Researcher: The target is a helix-turn-helix protein from Hyphomicrobiales, possibly just one domain of it.

Target sequence: MAHVSSHTSVQPDEWLCTKEVARLTKLSPSLYEKARLPGRWNGLPWYKIGGRVLYRKSEVLAWMDSFRIEGGVRHV

Starting antibody, numbered sequentially along each chain: VH: EVKLDETGGGLVQPGRPMKLSCVASGFTFSSLYMNWVRQSPEKGLEWVAQINRASQSYETYYSDSVKGRFTISRDDSKSSVYLQMNNLRVEDMGIYYCTGRYYLDIYWGQGTSVTVSS VL: DVVMTQTPLSLPVSLGDQASISCRSSQSFENFIGLGFIRWYLQKPGQSPKVLIYKLSERASGVPDRFSGSGSGTDFTLKISRVEAEDLGVYFCSQSYYSPPTFGGGTKLEIK

This is the structural model for those sequences.
Amino acid sequence: MAHVSSHTSVQPDEWLCTKEVARLTKLSPSLYEKARLPGRWNGLPWYKIGGRVLYRKSEVLAWMDSFRIEGGVRHV
Amino acid sequence: EVKLDETGGGLVQPGRPMKLSCVASGFTFSSLYMNWVRQSPEKGLEWVAQINRASQSYETYYSDSVKGRFTISRDDSKSSVYLQMNNLRVEDMGIYYCTGRYYLDIYWGQGTSVTVSS
Amino acid sequence: DVVMTQTPLSLPVSLGDQASISCRSSQSFENFIGLGFIRWYLQKPGQSPKVLIYKLSERASGVPDRFSGSGSGTDFTLKISRVEAEDLGVYFCSQSYYSPPTFGGGTKLEIK
């Protein structure tokens, strides 16, 4: 099964911890921590690997871009 | 564009099983969080179940009204999501929609009707 | 579960009228992320719900500019500046930020 690449970055993908995501997006780490609570969905995938929570940078960037306003044109 | 097509609905007696299928085309199916939503005149639109992507280990979630009776599954190689409904009840009757979520976007199928009648 | 309460349940109008539909949530949406999951749907008889407004205020493709969405906190509004015959049907608000996703009970826009 082939995955469609939707990323706009030309850099190799990398893994970020919560603090790095917060720094990259200029939002608080608490926002991301609360989004992982049961009963919340913010549209940003996260991964639990070896007891740590990690994010894919390419997904974080695409997620941030999805909040862009385009005057009635859907983001994709 | 994403297109979702549900099949498998029909008439079923209370207590019996039924399996719904939904086939996707267009966007990459494996990128979608897949859901079932049902609609009835009495309860309106209700979320039923979600299955995450492979990268989230296909984790599943169910509404309390269907836990233990319904099972959502997916086959990314067939661009398909399924809803196995066991021990159907009259209150499960309605139109079942397959939906896909991609970040802030949501895509809807056209629905398949489930009638539960004694 | 987050309750989405729509008013009115029925909204009779004449063609050309302005229409306004209210949706109130039982939980606040205090940041732009949560507001990004506020949607409005239009459902015509025999059809699935179609996304009309997403990200609180963005029109879906092909939706005319007479439709506008707005709101903050717990209060959300869909406005139609000049109702046309193609606008008739049932409107639903929804949220999918809090789990589970929940929907308003619907507002039927109909001719007087």

Modeller: All structures and binding effects here are computed predictions, not laboratory measurements.

Researcher: The starting design has no reliable pose, so light S99 in CDR-L3 has no known contacts. What does light S99L do to the strength of the complex?

Modeller: It is predicted to strengthen it, and this mutant becomes the current lead. Leucine lies against the target's G39, R40 and W41, with a backbone-to-backbone hydrogen bond to G39. Its larger nonpolar surface may help anchor this target loop.

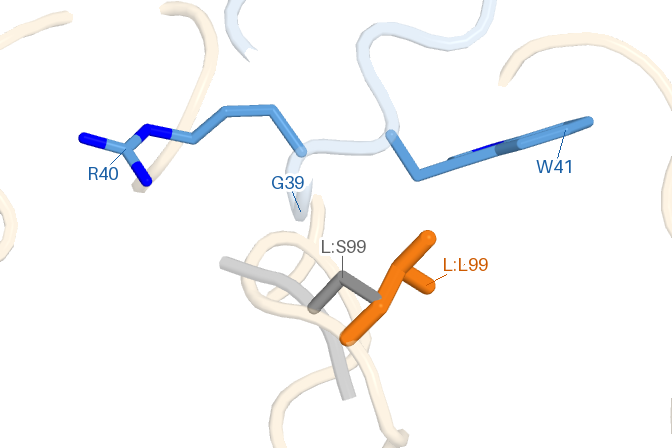
Light S99L beside target G39, R40 and W41, with the old side chain gray, the new one orange and target residues blue. Dashes in these pictures mark polar contacts in a single prediction; a bond that most other predictions lack is treated as absent in the text.

Researcher: Heavy L104 in CDR-H3 rests against the target's helical S66 and F67. What happens to binding with heavy L104F?

Modeller: It likely stays put, so we keep leucine. Phenylalanine touches the same residues, but the pose shifts. Heavy Y103 gains a hydrogen bond to target E59's backbone and light E30 a salt bridge to R40, while light L99 leaves R40 and W41. These changes may cancel.

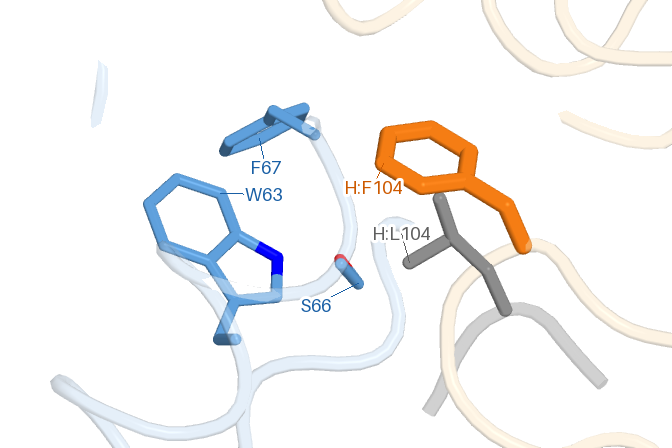
Heavy L104F with target W63, S66 and F67.

Researcher: Heavy R101, also in CDR-H3, leans on target W41. Could heavy R101Y boost binding?

Modeller: No, it likely reduces binding, and no dependable pose remains. A rigid aromatic ring may fit poorly beside that tryptophan.

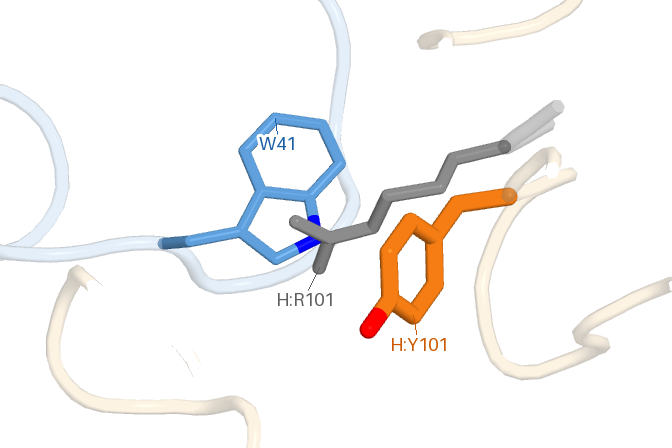
Heavy R101Y beside target W41.

Researcher: Would I regret ordering heavy R101V + light F32L + light Y98K + light L99S? The old residues touch, respectively, target W41; L27, L31 and F67; R40; and G39 through W41.

Modeller: Probably; predicted binding gets far worse, with no convincing pose. The mutant undoes the leucine gain, shrinks a hydrophobic contact and puts a positive charge near target R40, but no single mutation can be blamed.

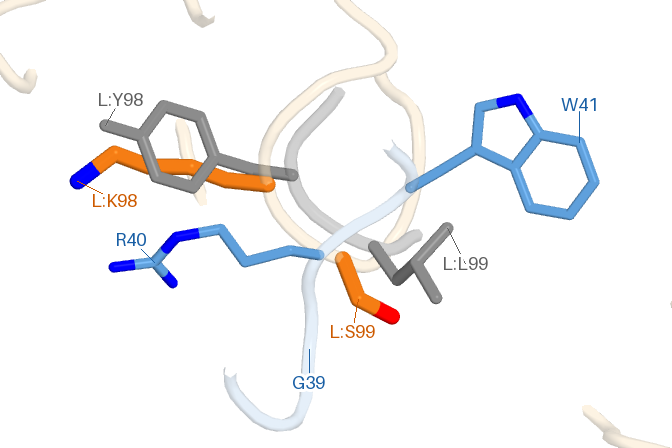
Light L99S and Y98K, overlaid on the earlier pose, with target G39, R40 and W41.

Researcher: Light Y97 in CDR-L3 contacts target R40 and W41, and its backbone hydrogen-bonds to W41's. Does light Y97R help or hurt?

Modeller: It hurts predicted binding badly, leaving the placement uncertain. Losing the ring probably removes useful packing, and arginine may also repel target R40.

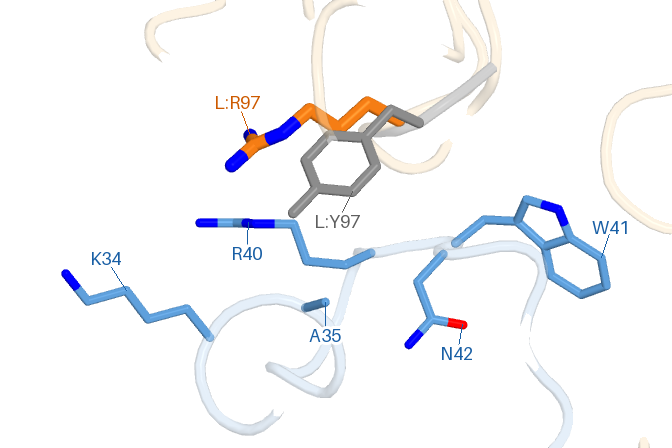
Light Y97R, overlaid on the earlier pose, with target K34, A35, R40, W41 and N42.

Researcher: Heavy R53 in CDR-H2 touches target P45 and forms a salt bridge with E59. Does heavy R53L bind more tightly than the current lead?

Modeller: Yes, far more tightly in the prediction, and it becomes the current lead. The salt bridge goes and leucine only grazes P45, so the contacts don't explain the gain. Perhaps a shorter, neutral side chain lets the loop settle better.

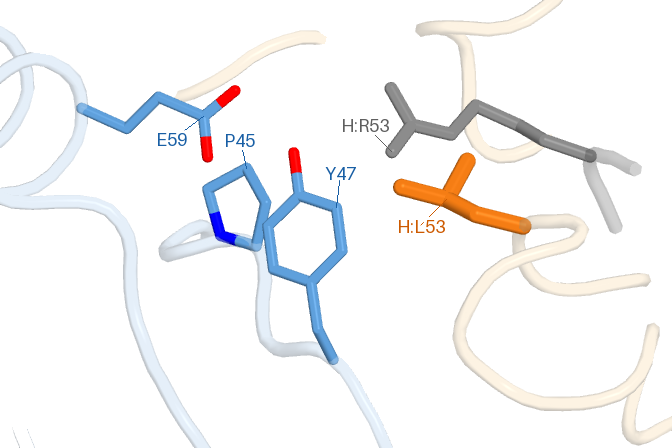
Heavy R53L with target P45, Y47 and E59.

Researcher: Light P101 in CDR-L3 has no lasting contact with the target. What does light P101E do to the complex?

Modeller: It is predicted to weaken it greatly, and no clear pose emerges. Proline restricts the backbone, so it may hold the neighbouring contact residues in shape.

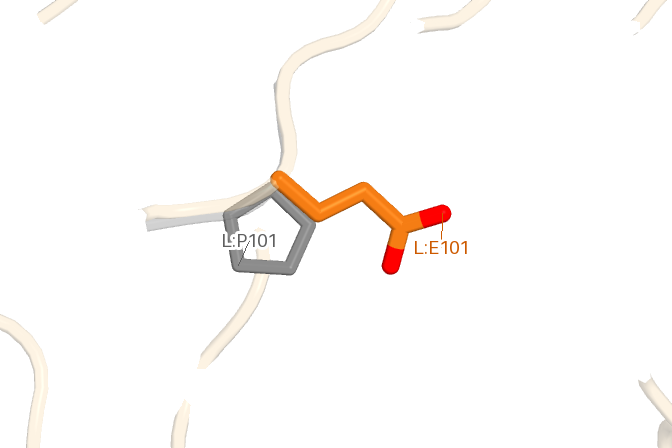
Light P101E, with no target residue close enough to draw.

Researcher: In the current lead, light Y97 lies against target R40 and keeps its backbone bond to W41. What happens to binding with light Y97S?

Modeller: It likely drops sharply. The backbone bond survives, but the R40 packing goes. Despite new contacts elsewhere, heavy S55 and Q56 lose their hydrogen bonds to target K48 and W46. Both serine and arginine fare poorly here, suggesting the ring itself matters.

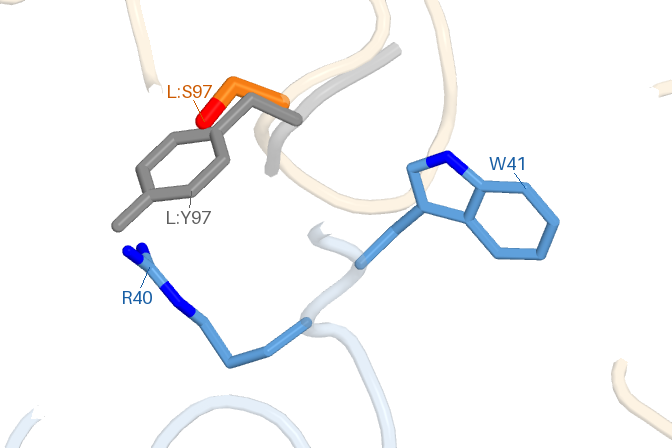
Light Y97S with target R40 and W41.

Researcher: Heavy Y103 in CDR-H3 nestles against target P45, A62 and W63. Could heavy Y103R boost binding?

Modeller: No, it likely reduces binding severely, with no settled pose. That patch is largely nonpolar and probably suits a ring better than a charge.

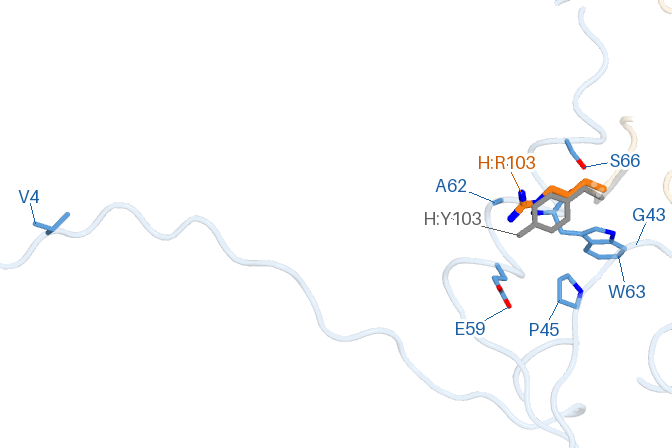
Heavy Y103R with surrounding target residues, including P45, E59, A62 and W63.

Researcher: Light F37 in CDR-L1 touches target W41, N42 and F67. Is light F37Y something I'd regret ordering?

Modeller: Probably; modelled binding gets much worse. Tyrosine hydrogen-bonds to target W63 and N42's backbone, but leaves W41. The pose shifts, and light Y97 loses its bond to W41 and light E58 its hold on E70. Accommodating the hydroxyl may cost more than its bonds repay.

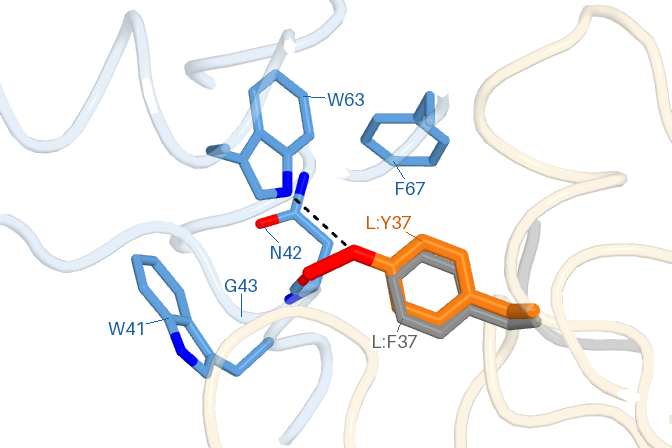
Light F37Y with target W41, N42, G43, W63 and F67.

Researcher: Does heavy S57D + heavy Y102R + heavy D105N + light S96G help or hurt? The heavy positions have no persistent target contacts, and light S96 just brushes target W41.

Modeller: It helps predicted binding, and all four mutations enter the current lead. Heavy D57 in CDR-H2 forms a salt bridge with target K48. The others add no contacts, and light E58 loses contact with I69 and a hydrogen bond to E70. The new charge pair is a plausible cause, but no mutant isolates it.

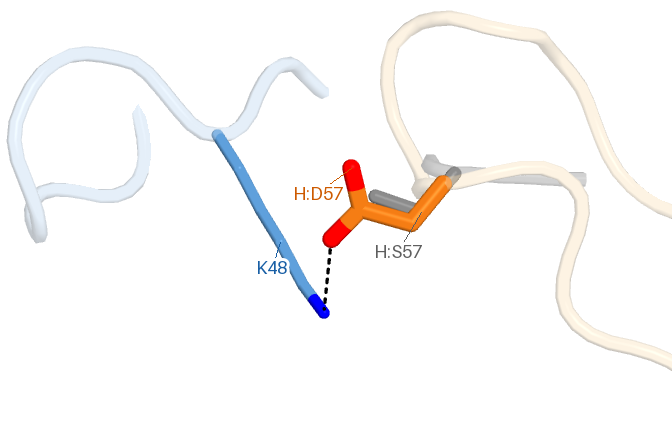
Heavy S57D beside target K48.

Researcher: Take heavy Y103F + light F32Y + light F37L + light L99R. The old residues touch, respectively, target P45, E59, A62 and W63; L27, M64 and F67; W41 and N42; and G39 through W41. Does this bind more tightly than the current lead?

Modeller: No, less tightly by prediction. Heavy F103 keeps its contacts, light Y32 trades target M64 for V76, and light L37 loses N42. Light R99 adds hydrogen bonds to the P38 and R40 backbones but stops packing against R40. Poorer packing may outweigh those bonds, though the effects can't be separated.

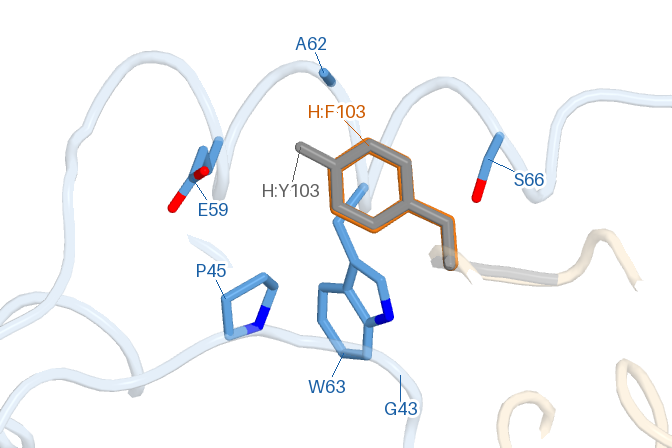
Heavy Y103F with surrounding target residues, including P45, E59, A62 and W63.

Researcher: What does heavy S55A + light I33L + light K55E + light L99P do to the complex? Heavy S55 hydrogen-bonds to the target's W46 and K48 backbones, and light I33 touches L27, L31, W63 and F67. Light K55 bonds to the S66 and R68 backbones, and light L99 to G39's.

Modeller: It is expected to weaken it greatly, and no trustworthy pose remains. Alanine lacks serine's hydroxyl, leucine reshapes a hydrophobic contact, glutamate can't donate lysine's hydrogen bonds, and proline has no backbone NH. Any of these could contribute.

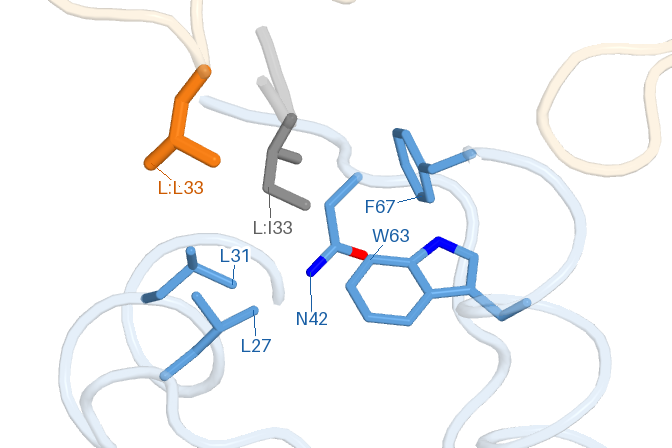
Light I33L, overlaid on the earlier pose, with target L27, L31, N42, W63 and F67.

Researcher: Light P101 still makes no stable target contact. What happens to binding with light P101E in this newer lead?

Modeller: It likely falls steeply again. Glutamate makes no lasting contact either, so an indirect effect on loop shape remains the plausible reading.

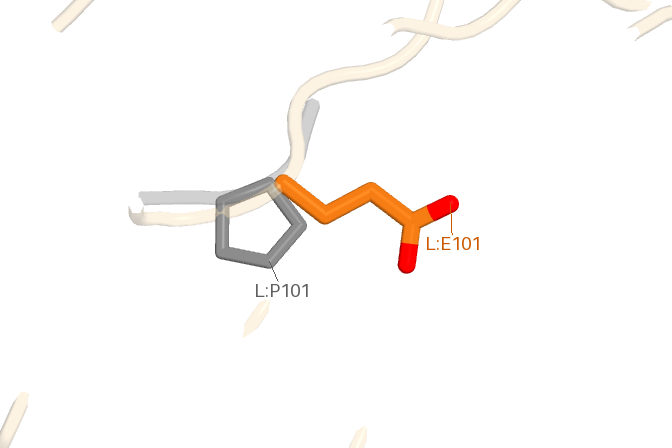
Light P101E, with no target residue near enough to show.

Researcher: Heavy Q56 in CDR-H2 rests on target W46 and hydrogen-bonds to its backbone. Could heavy Q56I boost binding?

Modeller: No, it likely reduces binding substantially. Isoleucine touches W46 and K48, but its side chain cannot hydrogen-bond. The extra packing apparently doesn't replace the amide's bond.

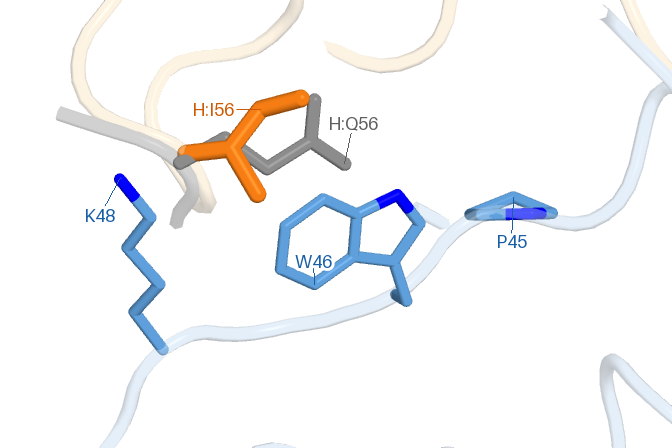
Heavy Q56I with target P45, W46 and K48.

Researcher: Heavy R101 still lies against target W41. Would I regret ordering heavy R101I?

Modeller: Not really; predicted binding is about unchanged, and arginine stays. Isoleucine also packs against W41, suggesting that an aliphatic surface suffices without the charge. Tyrosine fared worse, though in an earlier lead.

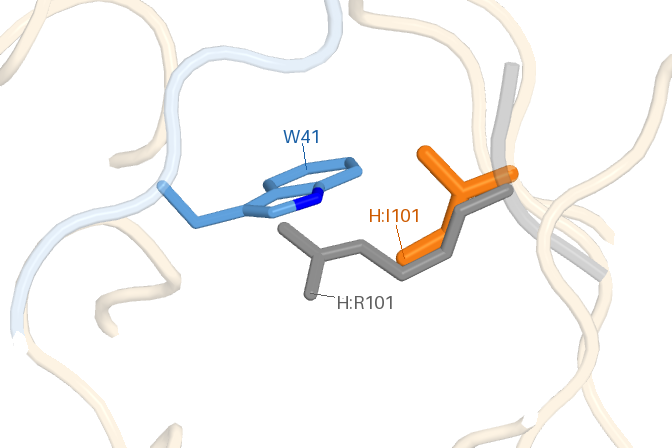
Heavy R101I beside target W41.

Researcher: Which design comes out best?

Modeller: The one carrying heavy R53L + S57D + Y102R + D105N and light S96G + S99L. It is predicted to bind far better than the start, though its interface is modelled with only moderate confidence.

Final sequences: VH: EVKLDETGGGLVQPGRPMKLSCVASGFTFSSLYMNWVRQSPEKGLEWVAQINLASQDYETYYSDSVKGRFTISRDDSKSSVYLQMNNLRVEDMGIYYCTGRRYLNIYWGQGTSVTVSS VL: DVVMTQTPLSLPVSLGDQASISCRSSQSFENFIGLGFIRWYLQKPGQSPKVLIYKLSERASGVPDRFSGSGSGTDFTLKISRVEAEDLGVYFCSQGYYLPPTFGGGTKLEIK

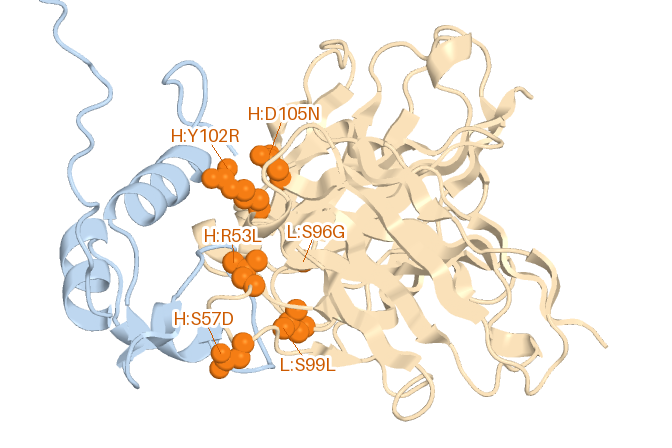
The final complex, with the target pale blue, the binder pale orange and side chains that differ from the start as orange spheres.

Researcher: What does this target want from a binder?

Modeller: The predictions favor nonpolar packing bordered by hydrogen bonds to the target's backbone. Its G39 to W41 loop takes tyrosine at light 97 and leucine at light 99, with phenylalanine at light 37 and arginine or isoleucine at heavy 101 against W41. The patch around target P45, A62 and W63 suits a ring at heavy 103. Light F32 and I33 and heavy L104 cover the hydrophobic surface around target F67.

Along target W46 to K48, the favored design has hydrogen-bonding heavy S55 and Q56, plus D57 opposite the lysine, though only Q56 is tested alone. At heavy 53, leucine is strongly preferred to arginine despite the lost salt bridge.

The predictions argue against arginine at light 97 or heavy 103, serine at light 97, tyrosine at light 37 or heavy 101, and isoleucine at heavy 56. They also favor keeping light P101, which seems to matter without touching the target.